# Mutating a minibinder against a Thermoleophilaceae nucleotidyltransferase

The starting design is a 67-residue minibinder that lays its first helix against a nucleotidyltransferase from a Thermoleophilaceae bacterium. All structures and outcomes described here come from computation, not from measurements of binding.

Target sequence: MSDLDLRGLLATLTEQNVDFVVIGGVAVAAHGYVRATADLDVVPDPSSANADRLARALASLEATLPQSGGRSFIAAGDVTALKRRRNMTLETNHGGIDIVQQAPGVPSFPALAESAVQTELLGLPVRVTSLEHLRQMKAARGSAQDLADLENLPDG

Starting binder sequence: QEIKLSSKTKSIIEQFEIFFEVQVSTGKLTEEEAKKEILKKIKKMAKVNPKDYKEYEKAIKEIFKER

The predicted pose of the binder on its target:
Amino acid sequence: MSDLDLRGLLATLTEQNVDFVVIGGVAVAAHGYVRATADLDVVPDPSSANADRLARALASLEATLPQSGGRSFIAAGDVTALKRRRNMTLETNHGGIDIVQQAPGVPSFPALAESAVQTELLGLPVRVTSLEHLRQMKAARGSAQDLADLENLPDG
Amino acid sequence: QEIKLSSKTKSIIEQFEIFFEVQVSTGKLTEEEAKKEILKKIKKMAKVNPKDYKEYEKAIKEIFKER
Repeated sequence: MSDLDLRGLLATLTEQNVDFVVIGGVAVAAHGYVRATADLDVVPDPSSANADRLARALASLEATLPQSGGRSFIAAGDVTALKRRRNMTLETNHGGIDIVQQAPGVPSFPALAESAVQTELLGLPVRVTSLEHLRQMKAARGSAQDLADLENLPDG
Repeated sequence: QEIKLSSKTKSIIEQFEIFFEVQVSTGKLTEEEAKKEILKKIKKMAKVNPKDYKEYEKAIKEIFKER
């Protein structure tokens, strides 16, 4: 398992023109609470064209599927799963990435993108989820880390 | 002798850069306020893990040289 290299992950997604919004621990840092995070969490645009771009990015990152015995992300079924809006947890040569498409508290991509903060992260143009949506996602999931994040994030 | 940063420390530094970039660009914190928050957290981390102090000190200098 590679340690997280955020610049490498974001650069590859950007180079392949993947349309996505950053959520999770990186978004928590962006909104004012820095703590260690194990992976990059993103919500992609669900369009078929964007799923193809995301698949190319994941292949170039040498992504593997730890929940499928660590096999490579290259099968036609993997691209189909992205197009059917399945969630995927992957390991890459730059660390872990979670593709979140349908989960409790996650708004539709258009709603998420409309409210997103347009910014630069590590010199790369990216969109980061709004604080409101970030709090919504963490409240719905409610893990121990989510609750700690809610306590430490600034008041909206 | 040059201090090499561990992969974990490099990841944390990237997240501090993200914090700085967004908080300052959105106007939630001034650059001075953001730098103070970063220094505060790094000093806390160095107290808990004093072996990493030189690593954290180099990281602080890297973060603030370009700002």

In the middle of the binder's first helix, Ile18 and Val22 meet a hydrophobic patch formed by target Ala29, Ala30, Leu121 and Leu122. To one side, binder Phe16 and Phe19 lean on the target loop carrying Val34. Polar contacts surround this center: binder Ser7 hydrogen-bonds to target Asp3, binder Glu17 forms a salt bridge with target Arg7, and binder Glu14, Glu21 and Gln23 hydrogen-bond to the target's backbone.

Mutant 1. F19Y/E21N/Q23W changes three interface residues. Binder Phe19 rests on target Gly32 and Val34, Glu21 contacts target Leu121 and the Leu122 backbone, and Gln23 hydrogen-bonds to the backbone of target Ala30. For this binder, the predicted association is disfavored relative to the starting design. No reliable bound arrangement emerges. Disturbing two hydrogen bonds may contribute, but the mutations cannot be judged separately.

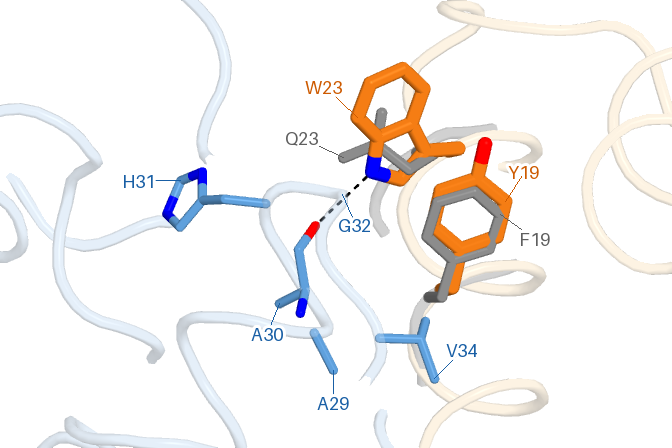
F19Y and Q23W beside target Ala30, Gly32 and Val34, with old side chains in gray, new ones in orange and target residues in blue. In every panel, a dashed line is a polar contact in that particular model; some don't hold up in repeat predictions, and the text doesn't count them.

Mutant 2. F16V shrinks the binder's aromatic side chain that lies against target Val34. This mutant is predicted to bind about as tightly as the starting design, which is retained. Val16 only grazes Val34, and two packing contacts elsewhere disappear. However, binder Lys10 gains a salt bridge to target Asp3, and binder Ser11 engages target Ala36 and Thr37, so gains may offset losses.

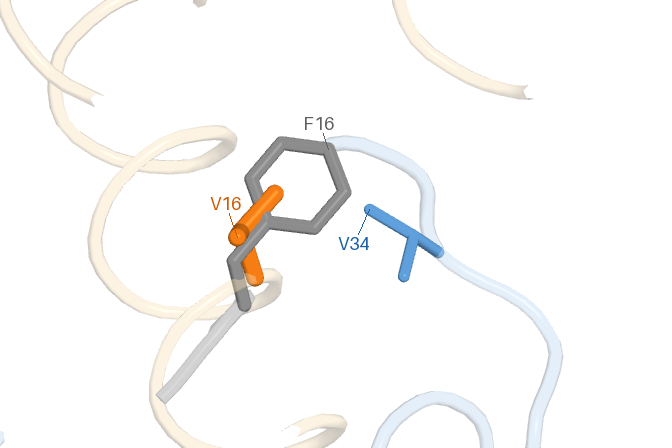
F16V next to target Val34.

Mutant 3. K28Y replaces a binder loop lysine that has no lasting contact with the target. The mutation lowers the predicted affinity. The binder can no longer be placed with confidence, and the original contacts do not explain why.

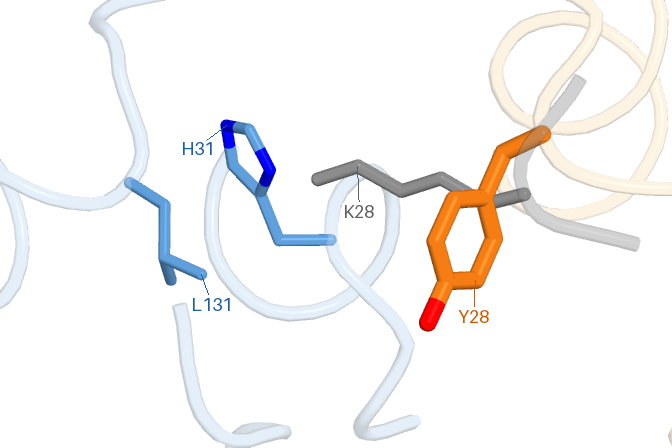
K28Y with target His31 and Leu131.

Mutant 4. S7D/K8E/I18E introduces three acidic residues. Binder Ser7 hydrogen-bonds to target Asp3, Lys8 brushes the same residue, and Ile18 sits in the target's hydrophobic patch. The resulting interface is predicted to bind far worse, and its geometry is uncertain. Two carboxylates near Asp3 could repel it, while a third among alanines and leucines would have to shed water without gaining a charged partner.

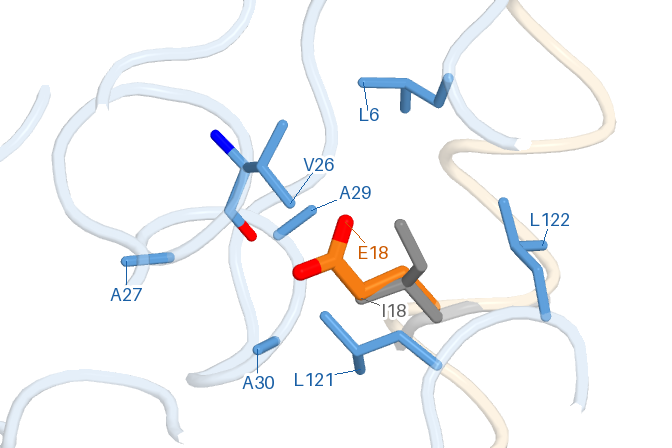
I18E laid onto the earlier design's pose, among target Ala29, Ala30, Leu121 and Leu122.

Mutant 5. E14Y/F16L/F19I replaces both binder phenylalanines on target Val34, together with Glu14, which hydrogen-bonds to the backbone of target Leu6 and Arg7. The modelled complex seems more loosely bound and has no well-defined arrangement. Tyrosine may be unable to reproduce the carboxylate's hydrogen bonds, and the aliphatic side chains may cover the loop less well than the rings.

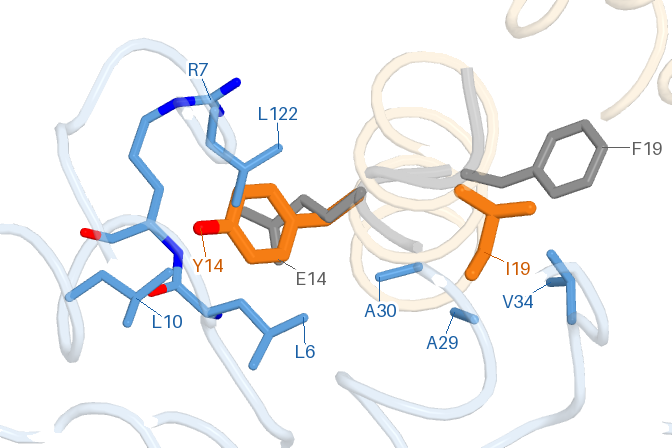
E14Y and F19I laid onto the earlier design's pose, near target Leu6, Arg7 and Val34.

Mutant 6. S11D/E17N/V22D alters binder Ser11, which lightly touches target Leu4 and Thr37; Glu17, the partner of target Arg7; and Val22, which rests on target Ala30. Once these mutations are introduced, the predicted interaction weakens greatly, leaving no dependable pose. One plausible cost is the charge of Asp22 against a nonpolar alanine, although the other mutations may share the blame.

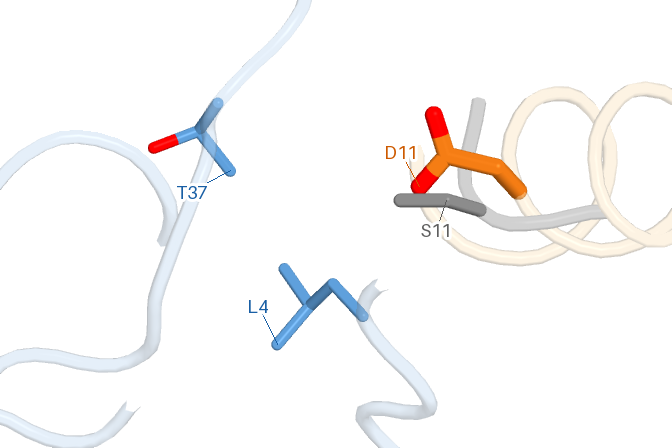
S11D laid onto the earlier design's pose, beside target Leu4 and Thr37.

Mutant 7. S7Y/E14K/Q23D exchanges three hydrogen-bonding binder residues: Ser7 at target Asp3, Glu14 at the target's Leu6 and Arg7 backbone, and Gln23 at its Ala30 backbone. Glu14 also lies near the like charge of target Asp5. The computed association is strongly disfavored relative to the starting design, and the binder's placement is unresolved. Lysine could relieve the repulsion from Asp5, but disrupted hydrogen bonds may outweigh any such benefit.

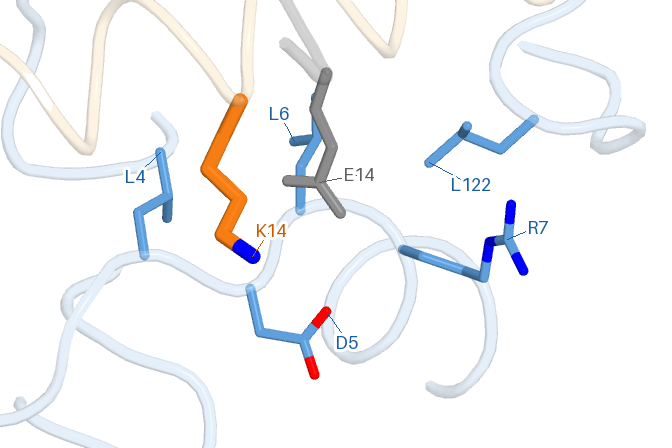
E14K near target Asp5, Leu6 and Arg7.

Mutant 8. Q15W/F19V/K41N changes binder Gln15, which skims target residues including Leu6, Ala29 and Thr37; Phe19, on target Gly32 and Val34; and Lys41, which just reaches Val34 from the second helix. The mutant is expected to bind far less tightly. With no trustworthy pose, the reason is tentative: tryptophan may crowd the interface while valine leaves the loop poorly covered.

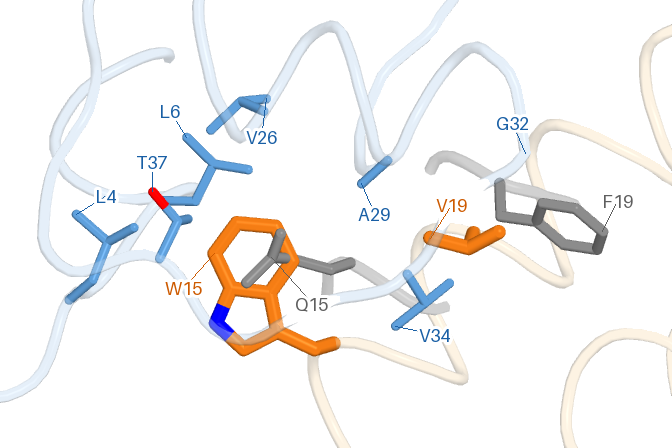
Q15W and F19V with target Leu6, Ala29, Gly32, Val34 and Thr37.

Mutant 9. I18V/E21A/M45N trims binder Ile18 in the hydrophobic patch, removes the Glu21 side chain from target Leu121 and Leu122, and replaces binder Met45, which has no stable target contact. Together these mutations raise the predicted affinity greatly, making this the best design so far and the new basis for comparison. Val18 fits against target Val26, Ala30 and Leu121, Ala21 skims the target strand from Thr119 to Leu121, and Asn45 makes no lasting contact. Binder Lys8 and Ser11 gain hydrogen bonds to target Asp3 and Leu4, and binder Thr26 meets target Val117, although the salt bridge to target Arg7 is lost. Smaller side chains may let the helix seat more closely, but no single mutation can be credited.

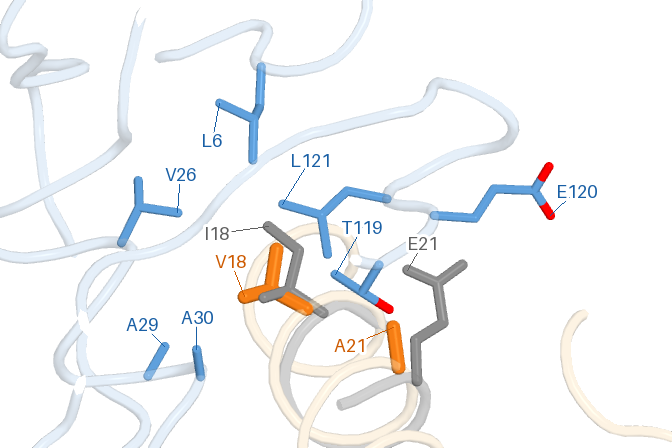
I18V and E21A against target Val26, Ala30, Thr119, Glu120 and Leu121.

Mutant 10. K8E reverses the charge of binder Lys8, whose backbone now hydrogen-bonds to target Asp3. This interface is predicted to bind worse than that of mutant 9. Glu8 hardly contacts Asp3, and the bond from binder Ser11 to target Leu4 also goes. Repulsion between the carboxylates probably loosens this end of the helix.

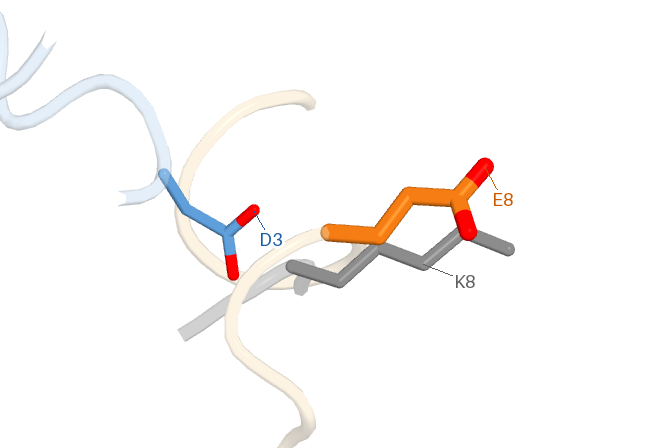
K8E beside target Asp3.

Mutant 11. A34L enlarges binder Ala34, a second-helix residue with no persistent target contact. The modelled complex seems far more loosely bound, and no clear binding mode remains. Interface contacts offer no explanation, though leucine might disturb the packing of the binder's own helices.

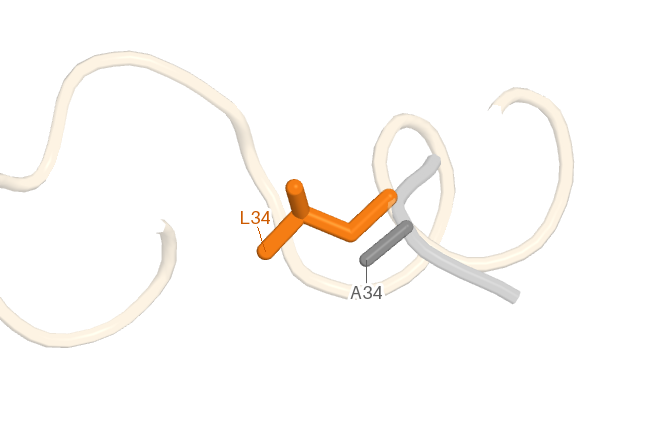
A34L in the binder, with no target residue close enough to be drawn.

Mutant 12. K4N removes a charge from binder Lys4, a loop residue that does not steadily engage the target. Once it is introduced, the predicted interaction persists essentially unaltered, and the mutation is not kept. Asn4 is likewise unengaged, suggesting that this side chain contributes little.

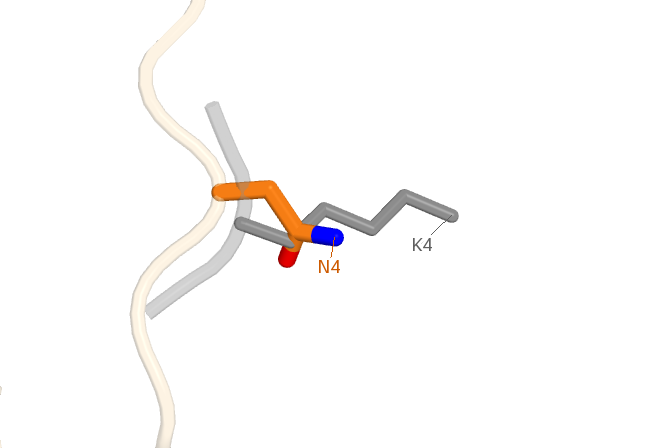
K4N in the binder, with no target residue near enough to show.

Mutant 13. F16M puts a flexible side chain in place of the binder's Phe16 ring on target Val34. The predicted association is strongly disfavored relative to the best design so far. Met16 scarcely reaches Val34, and although binder Lys41 now lies against that residue, binder Lys8 and Ser11 lose their hydrogen bonds. The ring may help hold the helix in the position those bonds require.

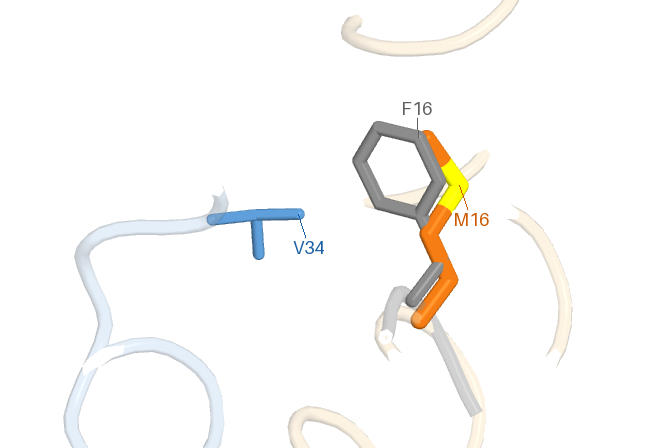
F16M next to target Val34.

Mutant 14. F16A cuts the same ring on target Val34 back to a methyl group. This mutant is predicted to bind less tightly than the best design so far. Ala16 makes only glancing contact. Binder Ser11 and Gln15 gain contacts around target Thr37, but the Lys8 and Ser11 bonds to target Asp3 and Leu4 vanish again, as does binder Glu14's packing against target Leu122. The starting design lacks those two bonds, which may explain why it tolerates F16V. The contacts do not show clearly why methionine costs more than alanine.

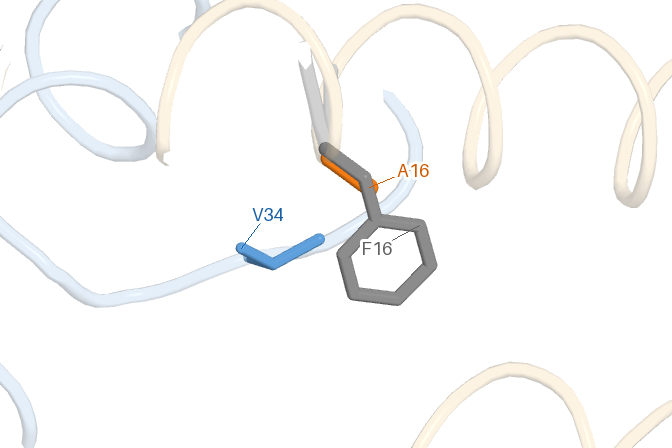
F16A next to target Val34.

Mutant 15. V18W places the largest side chain where binder Val18 meets target Val26, Ala30 and Leu121. It sharply lowers the predicted affinity, and no convincing pose is found. Tryptophan is hydrophobic, but it is probably too bulky to let the helix lie against this patch.

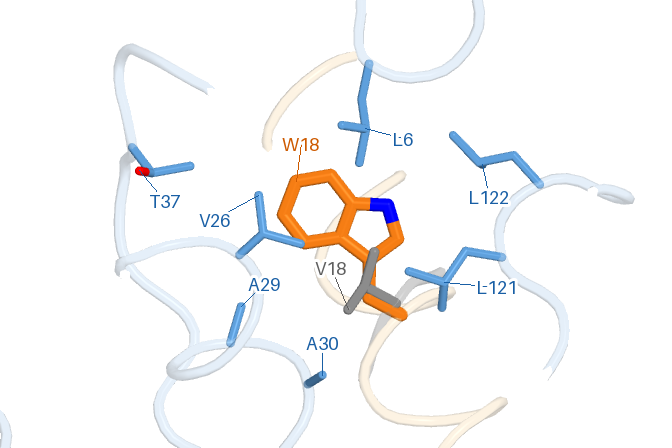
V18W among target Val26, Ala29, Ala30, Leu121 and Leu122.

Mutant 16. E14R/F16W/V18I reverses the charge of binder Glu14 at the target's Leu6 and Arg7 backbone, enlarges Phe16 on target Val34, and restores isoleucine at the hydrophobic patch. The interface is computed to bind far worse, with no reliable geometry. Arginine's side chain cannot accept hydrogen bonds as glutamate does, and the added bulk at the other two positions may also interfere.

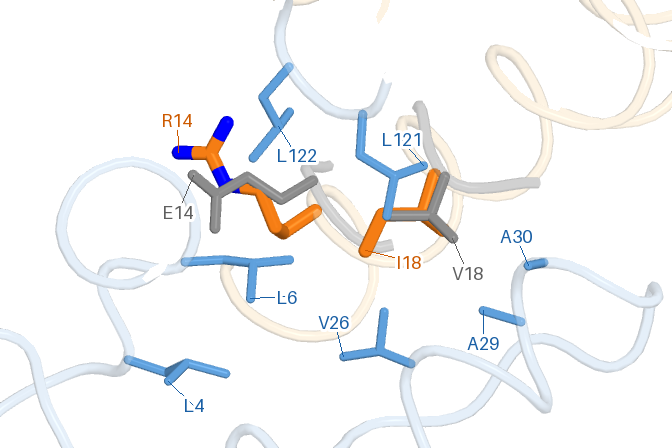
V18I and E14R with target Leu6, Val26, Ala30, Leu121 and Leu122.

Mutant 17. I12F/E14V/F16M changes binder Ile12, which rests on target Ala36, along with the backbone-binding Glu14 and the Phe16 ring on target Val34. The modelled complex seems more loosely bound. Binder Phe12 and Lys41 now contact Val34, which Met16 only brushes. Val14 still lies against target Leu6 and Leu122 but lacks glutamate's hydrogen bonds, and those of binder Lys8 and Ser11 are lost too. The penalty is smaller than for F16M alone, perhaps because Phe12 partly replaces the missing ring.

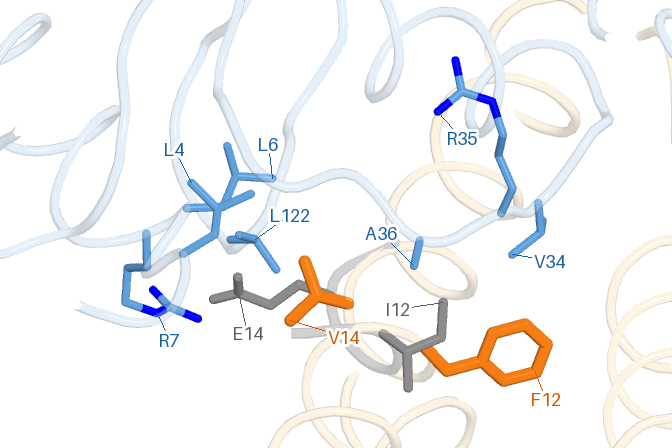
E14V and I12F near target Leu6, Val34, Ala36 and Leu122.

Mutant 18. S25K lengthens binder Ser25, which hydrogen-bonds to target Thr119 from the far end of the first helix. With this mutation the predicted interaction strengthens, and the mutant becomes the best design so far. Lys25 lies along target Val117 and Thr119, and binder Asn45 gains a hydrogen bond to the backbone of target Val34. Lysine's long aliphatic stem probably covers the strand better than serine can.

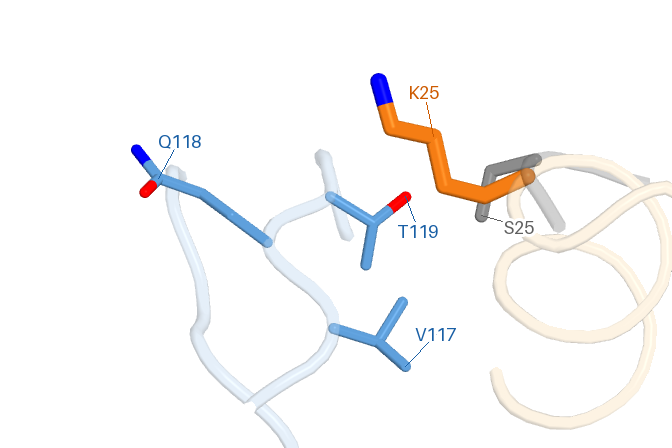
S25K along target Val117, Gln118 and Thr119.

Mutant 19. K25Y substitutes a ring for the binder lysine lying on target Val117 and Thr119. For this binder, the predicted association is strongly disfavored relative to mutant 18. Tyr25 contacts target Gln118 and Thr119 instead. Binder Glu17 regains its salt bridge to target Arg7, but binder Thr26 leaves target Val117 and binder Asn45 loses its hydrogen bond. The rigid ring may shift the binder out of its favored position.

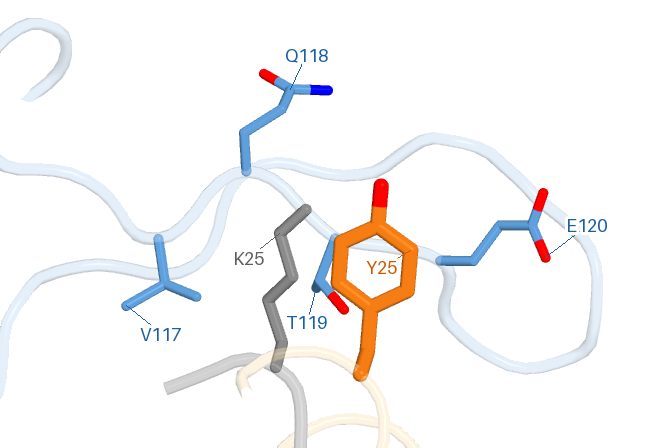
K25Y along target Val117, Gln118, Thr119 and Glu120.

The best design overall is mutant 18, which carries I18V/E21A/S25K/M45N and is predicted to bind far better than the starting design. Its interface is modelled with confidence and includes hydrogen bonds from binder Lys41 and Asn45, on the second helix, to the backbone of target Gly32 and Val34.

Final binder sequence: QEIKLSSKTKSIIEQFEVFFAVQVKTGKLTEEEAKKEILKKIKKNAKVNPKDYKEYEKAIKEIFKER

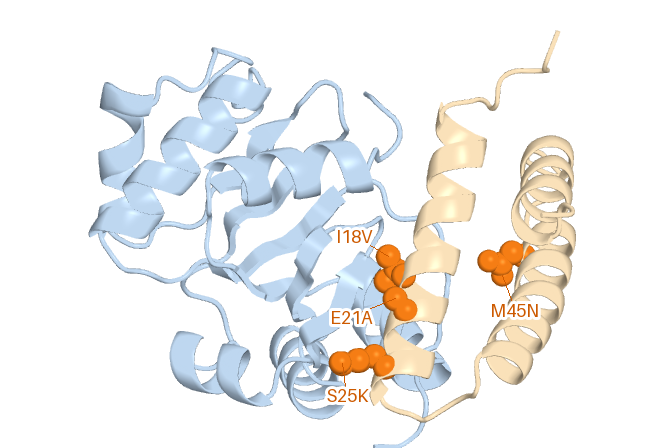
The whole final complex, with the target in pale blue, the binder in pale orange and the side chains that differ from the start as orange spheres.

For this target, the predictions favor a helix with compact nonpolar residues at its center: binder Val18 and Val22 on the patch around target Ala30, with Ala21 alongside. The evidence for Val18, Ala21 and Asn45 comes from their joint introduction. Binder Phe16 and Phe19 cover target Val34, with single mutations supporting Phe16 in the improved interface. At binder position 25, lysine is preferred to serine or tyrosine and joins Thr26 on the target's Val117 strand.

Around this center, the favored design hydrogen-bonds to target Asp3 through binder Ser7 and the Lys8 backbone, and to the target's backbone through Ser11, Glu14, Gln23, Lys41 and Asn45. A salt bridge to target Arg7 appears dispensable. In the binder, the predictions argue against an acid at position 8, tryptophan at 18, and tyrosine at 25. Combined mutations also caution, less directly, against charges in the hydrophobic patch and against replacing Glu14. Even positions without steady target contacts need care, since tyrosine at binder position 28 and leucine at 34 both reduce predicted binding.